# Nanobody substitutions at the surface of a DUF3788 protein

The target is a DUF3788 family protein from Bacillota. Its site is largely helical, with hydrophobic side chains among charged, mostly acidic ones.

Target sequence: MINFKKDRTIEPTDVNLSLFLGDSFSAYKTLRNKLSDFDVDLEWRFYKDGGWLAKVTRKRKTIFWGEPQDGHFNVAFHFNERTKQGVFELDIADELKQSFLEAAANGGKLTTLKIALYSENDLADIYQLIDYKKKAK

Starting nanobody: QWQLVESGGGLVQAGGSLRLSCTASGFIKSVLATGWYRQTAGNEREWVAFIFKSGNILYADSVKGRFTISRDNAKNTVYLQMNSLKPEDTAVYYCAAIPEGRRSISWGQGTPVTVSS

This is the structural model for those sequences.
């Protein structure tokens, strides 16, 4: 039984990820392969409280976190008070802007935008957010 | 391009009420949501309430049950009814319009609200 949350020994290999993500694995793989075009690097790390997480960075700056879930891959971006307003100016799905408004209304210093990656159709918004996060200060 | 014109701020005693208005003038492009932020001295702006094009409404936890946002599409006006006001509601209130697509947020100039104890 695959449990990325609690078992360090169940490493996030392509085999284990394909079994866990199911139909969403092809979208994950497309995202992973695209990261070099953004000059960002993905590293899997095991955390006591979060299990296996993908940390995506550019020059020591965290761009997003990836979290494998049963049947999809969560992509999470964190924005501070200076950078969160620019998210609303992006050409991303209205549902994402609405969920980000909800997070911003109730959040502290950081506001998180989560995107559930099910298929390649979800990638266009993720790509815009990567580009914005790279440039935002 | 359009402008947001705010009104309704002022001085009120704790427990009192104010109604803010935000009227859009000029040529309006598609807007996803219109609402309010507020800002106290020395702090970042905080999100207060928004009404979406769809009619969906969001409130910050700190104002739920006390503030009501509404819209009059014929007048291009969004209202914020602020009841049971507390001194911590003291702030400059900014109207904001969140665009569809890739465009800048539109901001009003702000209207001060002071709630005295």

All structures and binding outcomes here are computed, not measured. Numbering is sequential along each chain. Substitutions are in the nanobody, and each variant is compared with its parent sequence, the best design so far.

## Asparagine 56 to aspartate, proline 99 to valine

Asn56 in CDR2 grazes target Gln98, while the backbone of Pro99 in CDR3 hydrogen-bonds to target Lys97. The variant is a far poorer predicted binder, with no reliable pose. Losing proline may loosen the loop, and aspartate may suit the acidic surface poorly.

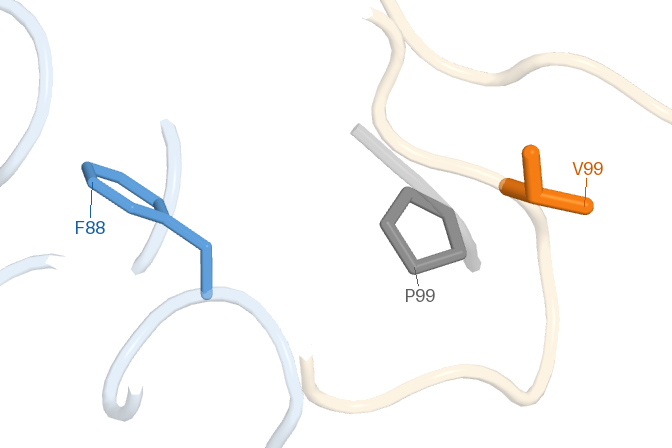
Proline 99 to valine on the parent's pose near target Phe88, with the old side chain gray, the new orange and target residues blue. Dashes in these pictures mark polar contacts in a single prediction; the description keeps to bonds found in a majority of the models.

## Arginine 103 to glycine, isoleucine 105 to leucine

In CDR3, Arg103 pairs backbone to backbone with target Glu89. Ile105 lies against target Gln85, Phe88 and Glu89, its backbone bonding to the last. Predicted binding is about unchanged, and the parent stays. Gly103 keeps the pairing, which needs no side chain. Leu105 retains only Gln85, a loss perhaps offset by a new hydrogen bond from nanobody Asn56 to target Gln98.

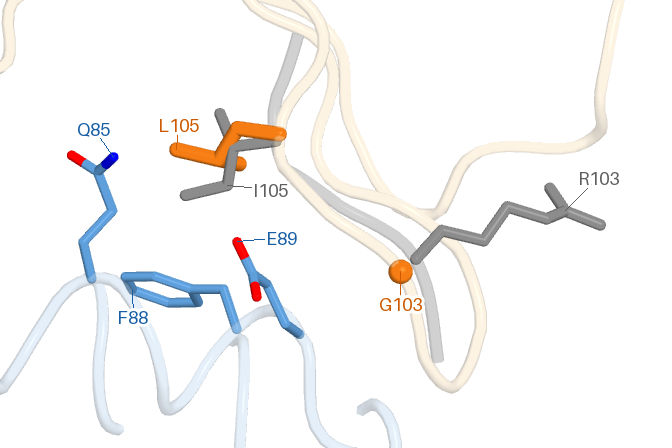
Arginine 103 to glycine and isoleucine 105 to leucine, with target Gln85, Phe88 and Glu89.

## Glycine 101 to leucine, arginine 103 to tyrosine

Both CDR3 residues bond through their backbones, Gly101 to target Lys97 and Arg103 to target Glu89. By the model, this variant is less likely to bind. Its placement is uncertain, possibly because the loop needs a conformation that glycine 101 allows.

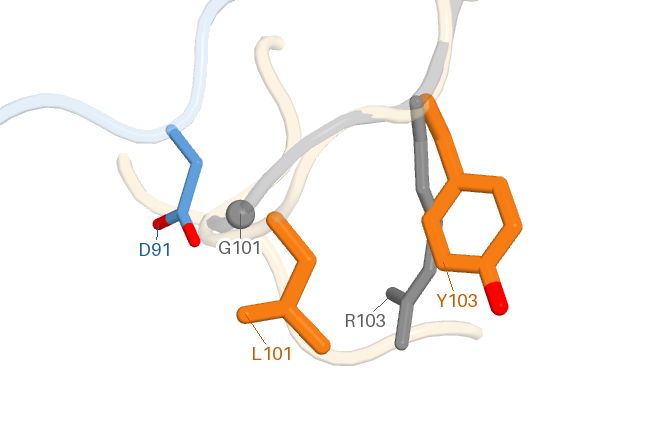
Glycine 101 to leucine and arginine 103 to tyrosine on the parent's pose, with target Asp91.

## Glycine 101 to leucine, isoleucine 105 to glycine

Gly101 bonds to target Lys97, and Ile105 covers the patch around target Phe88. Predicted binding is much weaker, and no dependable complex emerges. Removing the hydrophobic side chain probably compounds any strain from Leu101.

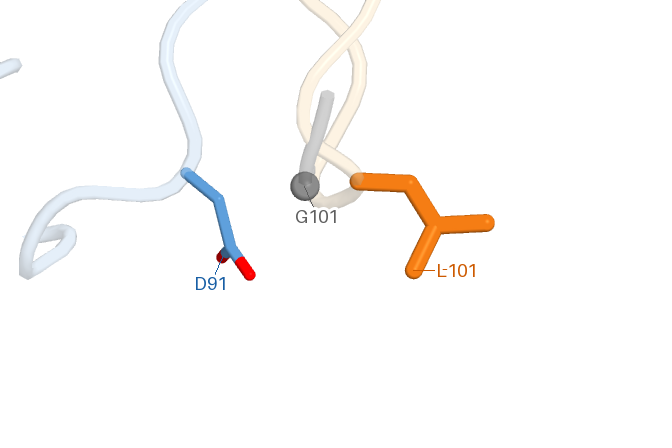
Glycine 101 to leucine on the parent's pose, with target Asp91.

## Arginine 102 to tryptophan, serine 104 to threonine

In CDR3, Arg102 rests on target Asp91 and Ser104 brushes target Glu89. The result is a much poorer predicted binder that cannot be placed reliably. Losing a positive charge beside Asp91 is one plausible cause.

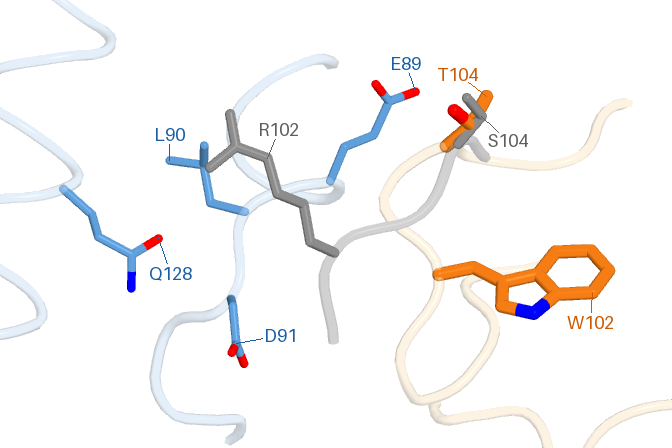
Arginine 102 to tryptophan and serine 104 to threonine on the parent's pose, with target Glu89, Asp91 and Gln128.

## Arginine 103 to glycine, serine 104 to arginine

Arg103 pairs with the backbone of target Glu89, a residue Ser104 hardly reaches. This variant is predicted to bind more tightly and becomes the parent sequence. Gly103 keeps the pairing, Arg104 only skims Glu89, and framework Trp107 leaves target Gln85. These contacts do not explain the gain, though loop flexibility or a better placed charge may contribute.

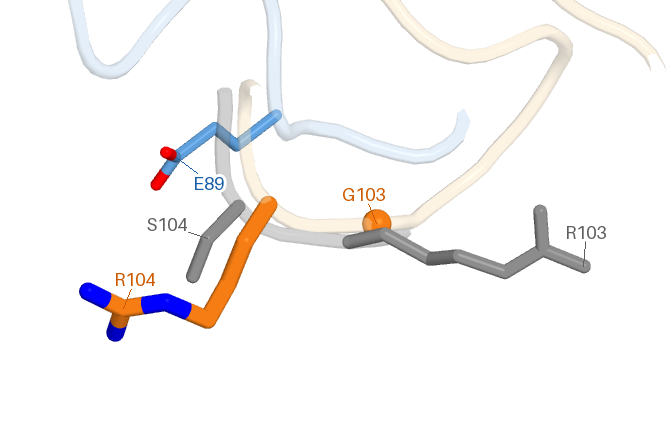
Arginine 103 to glycine and serine 104 to arginine, with target Glu89.

## Tyrosine 59 to phenylalanine, glycine 103 to arginine

Tyr59 in CDR2 lightly touches target Ala105, and Gly103 pairs with target Glu89. The model finds binding far less likely. Phe59 keeps its marginal contact, but the Arg103 backbone bonds to target Lys97 instead, suggesting that the loop sits differently.

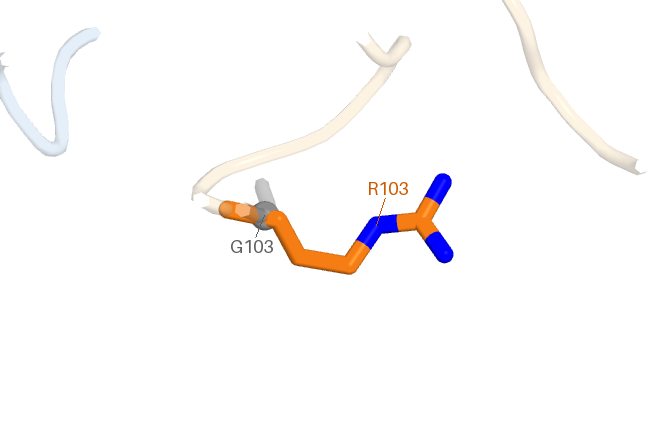
Glycine 103 to arginine, with the parent laid onto the variant's pose.

## Leucine 32 to tyrosine, isoleucine 105 to methionine

Leu32 in CDR1 sits against target Asp94 and Lys97, and Ile105 against target Phe88 and Glu89. Predicted binding falls sharply, leaving no trustworthy pose. The bulkier ring and longer methionine may fit poorly where compact, branched side chains sat.

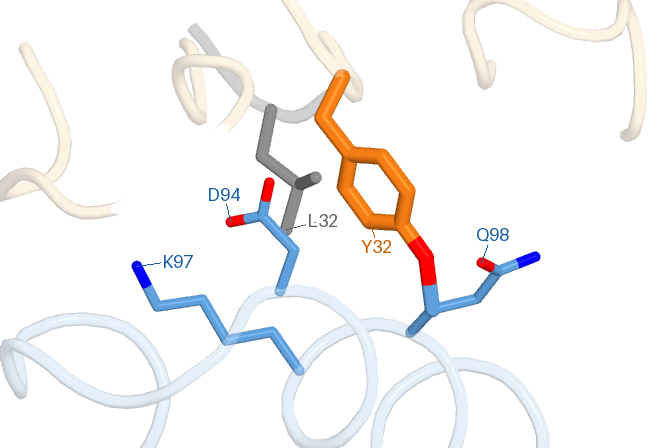
Leucine 32 to tyrosine, with target Asp94, Lys97 and Gln98.

## Leucine 32 to arginine, asparagine 56 to aspartate

Leu32 contacts target Asp94 and Lys97, while Asn56 just reaches target Gln98. This pair makes a far poorer predicted binder with no settled placement. Arg32 could crowd or repel Lys97, although Asp56, present in an earlier loss, may share the blame.

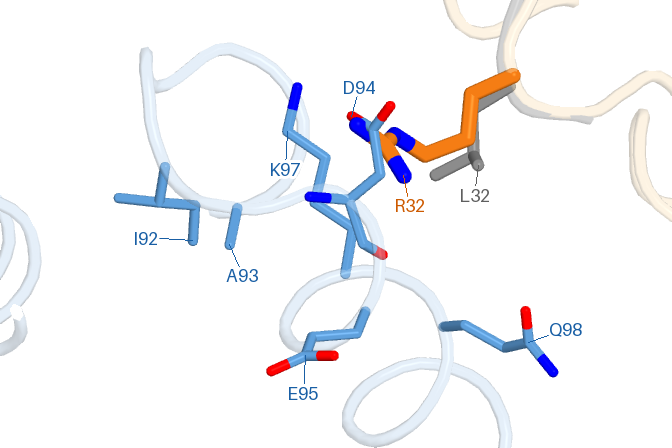
Leucine 32 to arginine on the parent's pose, with target Asp94, Glu95, Lys97 and Gln98.

## Asparagine 56 to lysine, glycine 103 to arginine

Asn56 borders target Gln98, and Gly103 holds the backbone of target Glu89. The variant is predicted to bind more weakly. Lys56 gains a salt bridge to target Glu102, but Arg103 loses the pairing and only grazes target Phe88 and Glu89. The new bridge apparently cannot compensate.

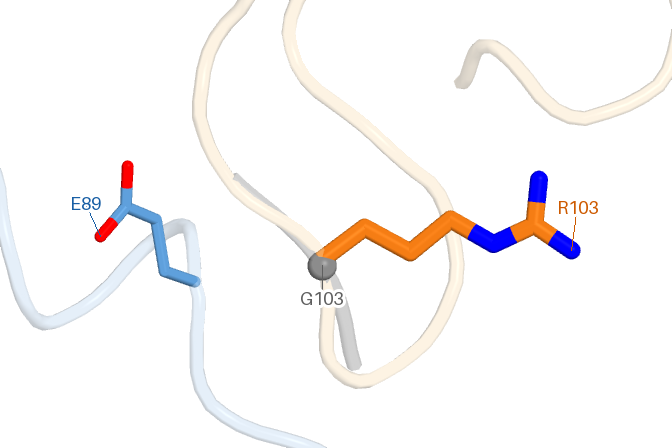
Glycine 103 to arginine, with target Glu89.

## Glycine 103 to arginine, arginine 104 to proline

Gly103 bonds to target Glu89, which Arg104 touches lightly. By the model, the variant is much less likely to bind, and its pose is unresolved. Replacing glycine while adding proline may restrict the backbone too much for pairing.

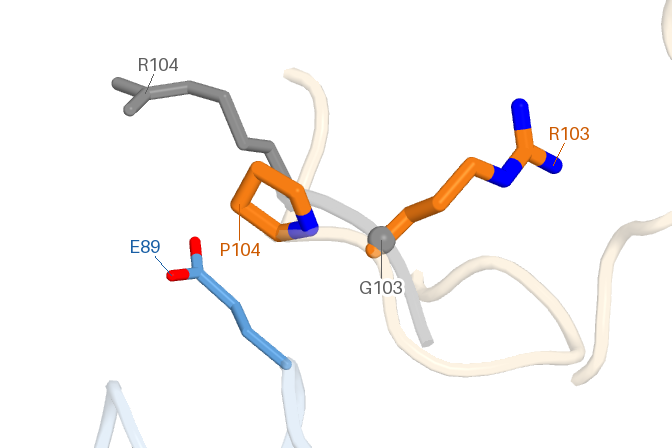
Glycine 103 to arginine and arginine 104 to proline on the parent's pose, with target Glu89.

## Proline 99 to arginine, glutamate 100 to arginine

The Pro99 backbone bonds to target Lys97, while neighboring Glu100 presses a negative charge against target Asp94. The variant is a better predicted binder and is carried forward as the parent sequence. Arg99 keeps the backbone bond, and Arg100 forms a salt bridge with Asp94. Nanobody Asp61 also gains backbone pairing with target Ala105, and Arg102 a hydrogen bond to target Gln128. Turning repulsion into attraction is the likeliest explanation, though neither substitution is tested alone.

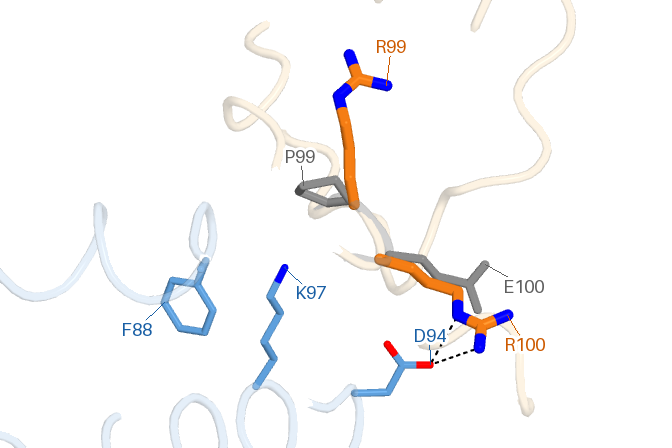
Proline 99 and glutamate 100 to arginine, with target Phe88, Asp94 and Lys97.

## Phenylalanine 50 to isoleucine, arginine 104 to asparagine

In this parent, Phe50 of CDR2 lies on target Leu101 and Arg104 on target Glu89. Much weaker binding is predicted, without a credible pose. The changes probably reduce both hydrophobic cover and charge attraction.

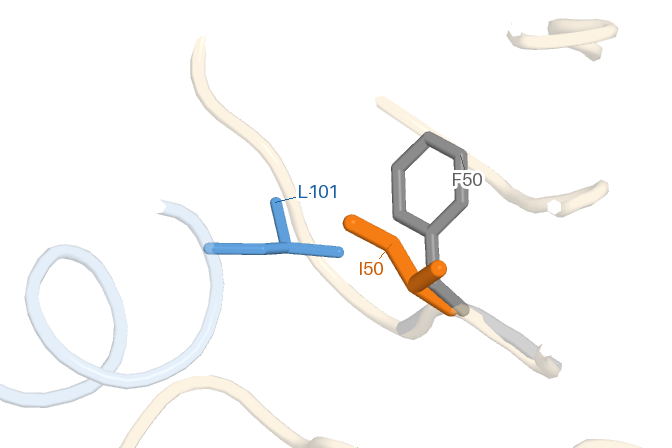
Phenylalanine 50 to isoleucine on the parent's pose, with target Leu101.

## Arginine 100 to tryptophan, arginine 102 to lysine

Arg100 bridges to target Asp94, and Arg102 meets target Asp91 and Gln128. The outcome is a far poorer predicted binder whose contacts are uncertain. Tryptophan cannot form the salt bridge, and lysine may lack the reach for Gln128.

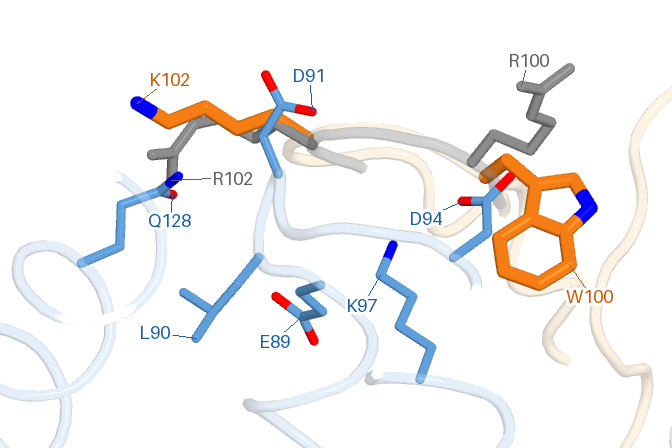
Arginine 100 to tryptophan and arginine 102 to lysine on the parent's pose, with target Asp91, Asp94 and Gln128.

## Phenylalanine 52 to lysine, glycine 103 to tyrosine

Phe52 in CDR2 covers target Gln98 and Leu101, while Gly103 pairs with target Glu89. Binding becomes far less likely by the model, which finds no convincing arrangement. Lysine may suit the hydrophobic contact poorly, and tyrosine may constrain CDR3.

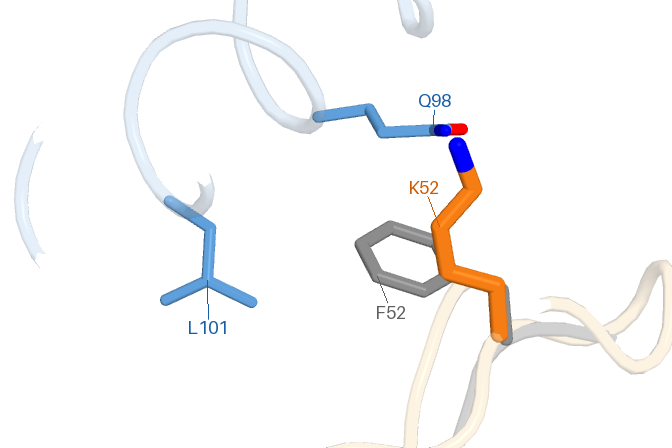
Phenylalanine 52 to lysine on the parent's pose, with target Gln98 and Leu101.

## The final design and what the target favors

The best design carries Arg99, Arg100, Gly103 and Arg104. It is a far better predicted binder than the start, with a moderately confident modelled interface.

Final nanobody: QWQLVESGGGLVQAGGSLRLSCTASGFIKSVLATGWYRQTAGNEREWVAFIFKSGNILYADSVKGRFTISRDNAKNTVYLQMNSLKPEDTAVYYCAAIRRGRGRISWGQGTPVTVSS

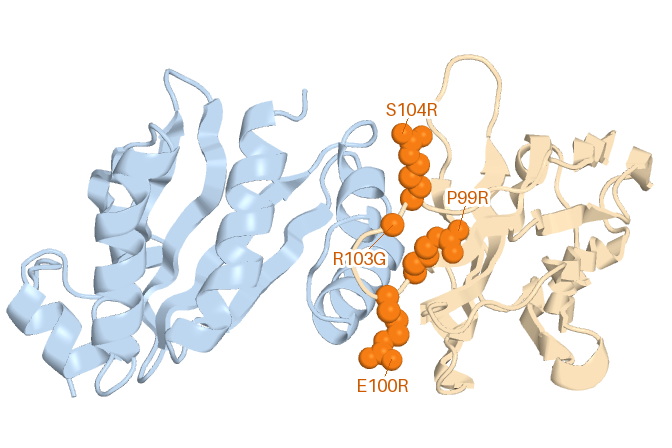
The final complex, with the target pale blue, the nanobody pale orange and substituted side chains as orange spheres.

The predictions favor a positively charged CDR3, with arginines at 100, 102 and 104 facing target Asp94, Asp91 and Glu89, respectively. They also favor glycines at nanobody positions 101 and 103, whose backbones bond to target Lys97 and Glu89. Hydrophobic side chains carry much of the rest: nanobody Ile98 and Ile105 meet target Phe88, nanobody Trp47, Phe50, Phe52 and Leu58 surround target Leu101, and nanobody Leu32 lies against target Asp94 and Lys97.

Variants tend to fare worse with acidic residues at nanobody positions 56 or 100, added bulk at 32, 101 or 103, or loss of the aromatic rings at 50 and 52. Because every variant carries two substitutions, these preferences for individual positions remain inferences.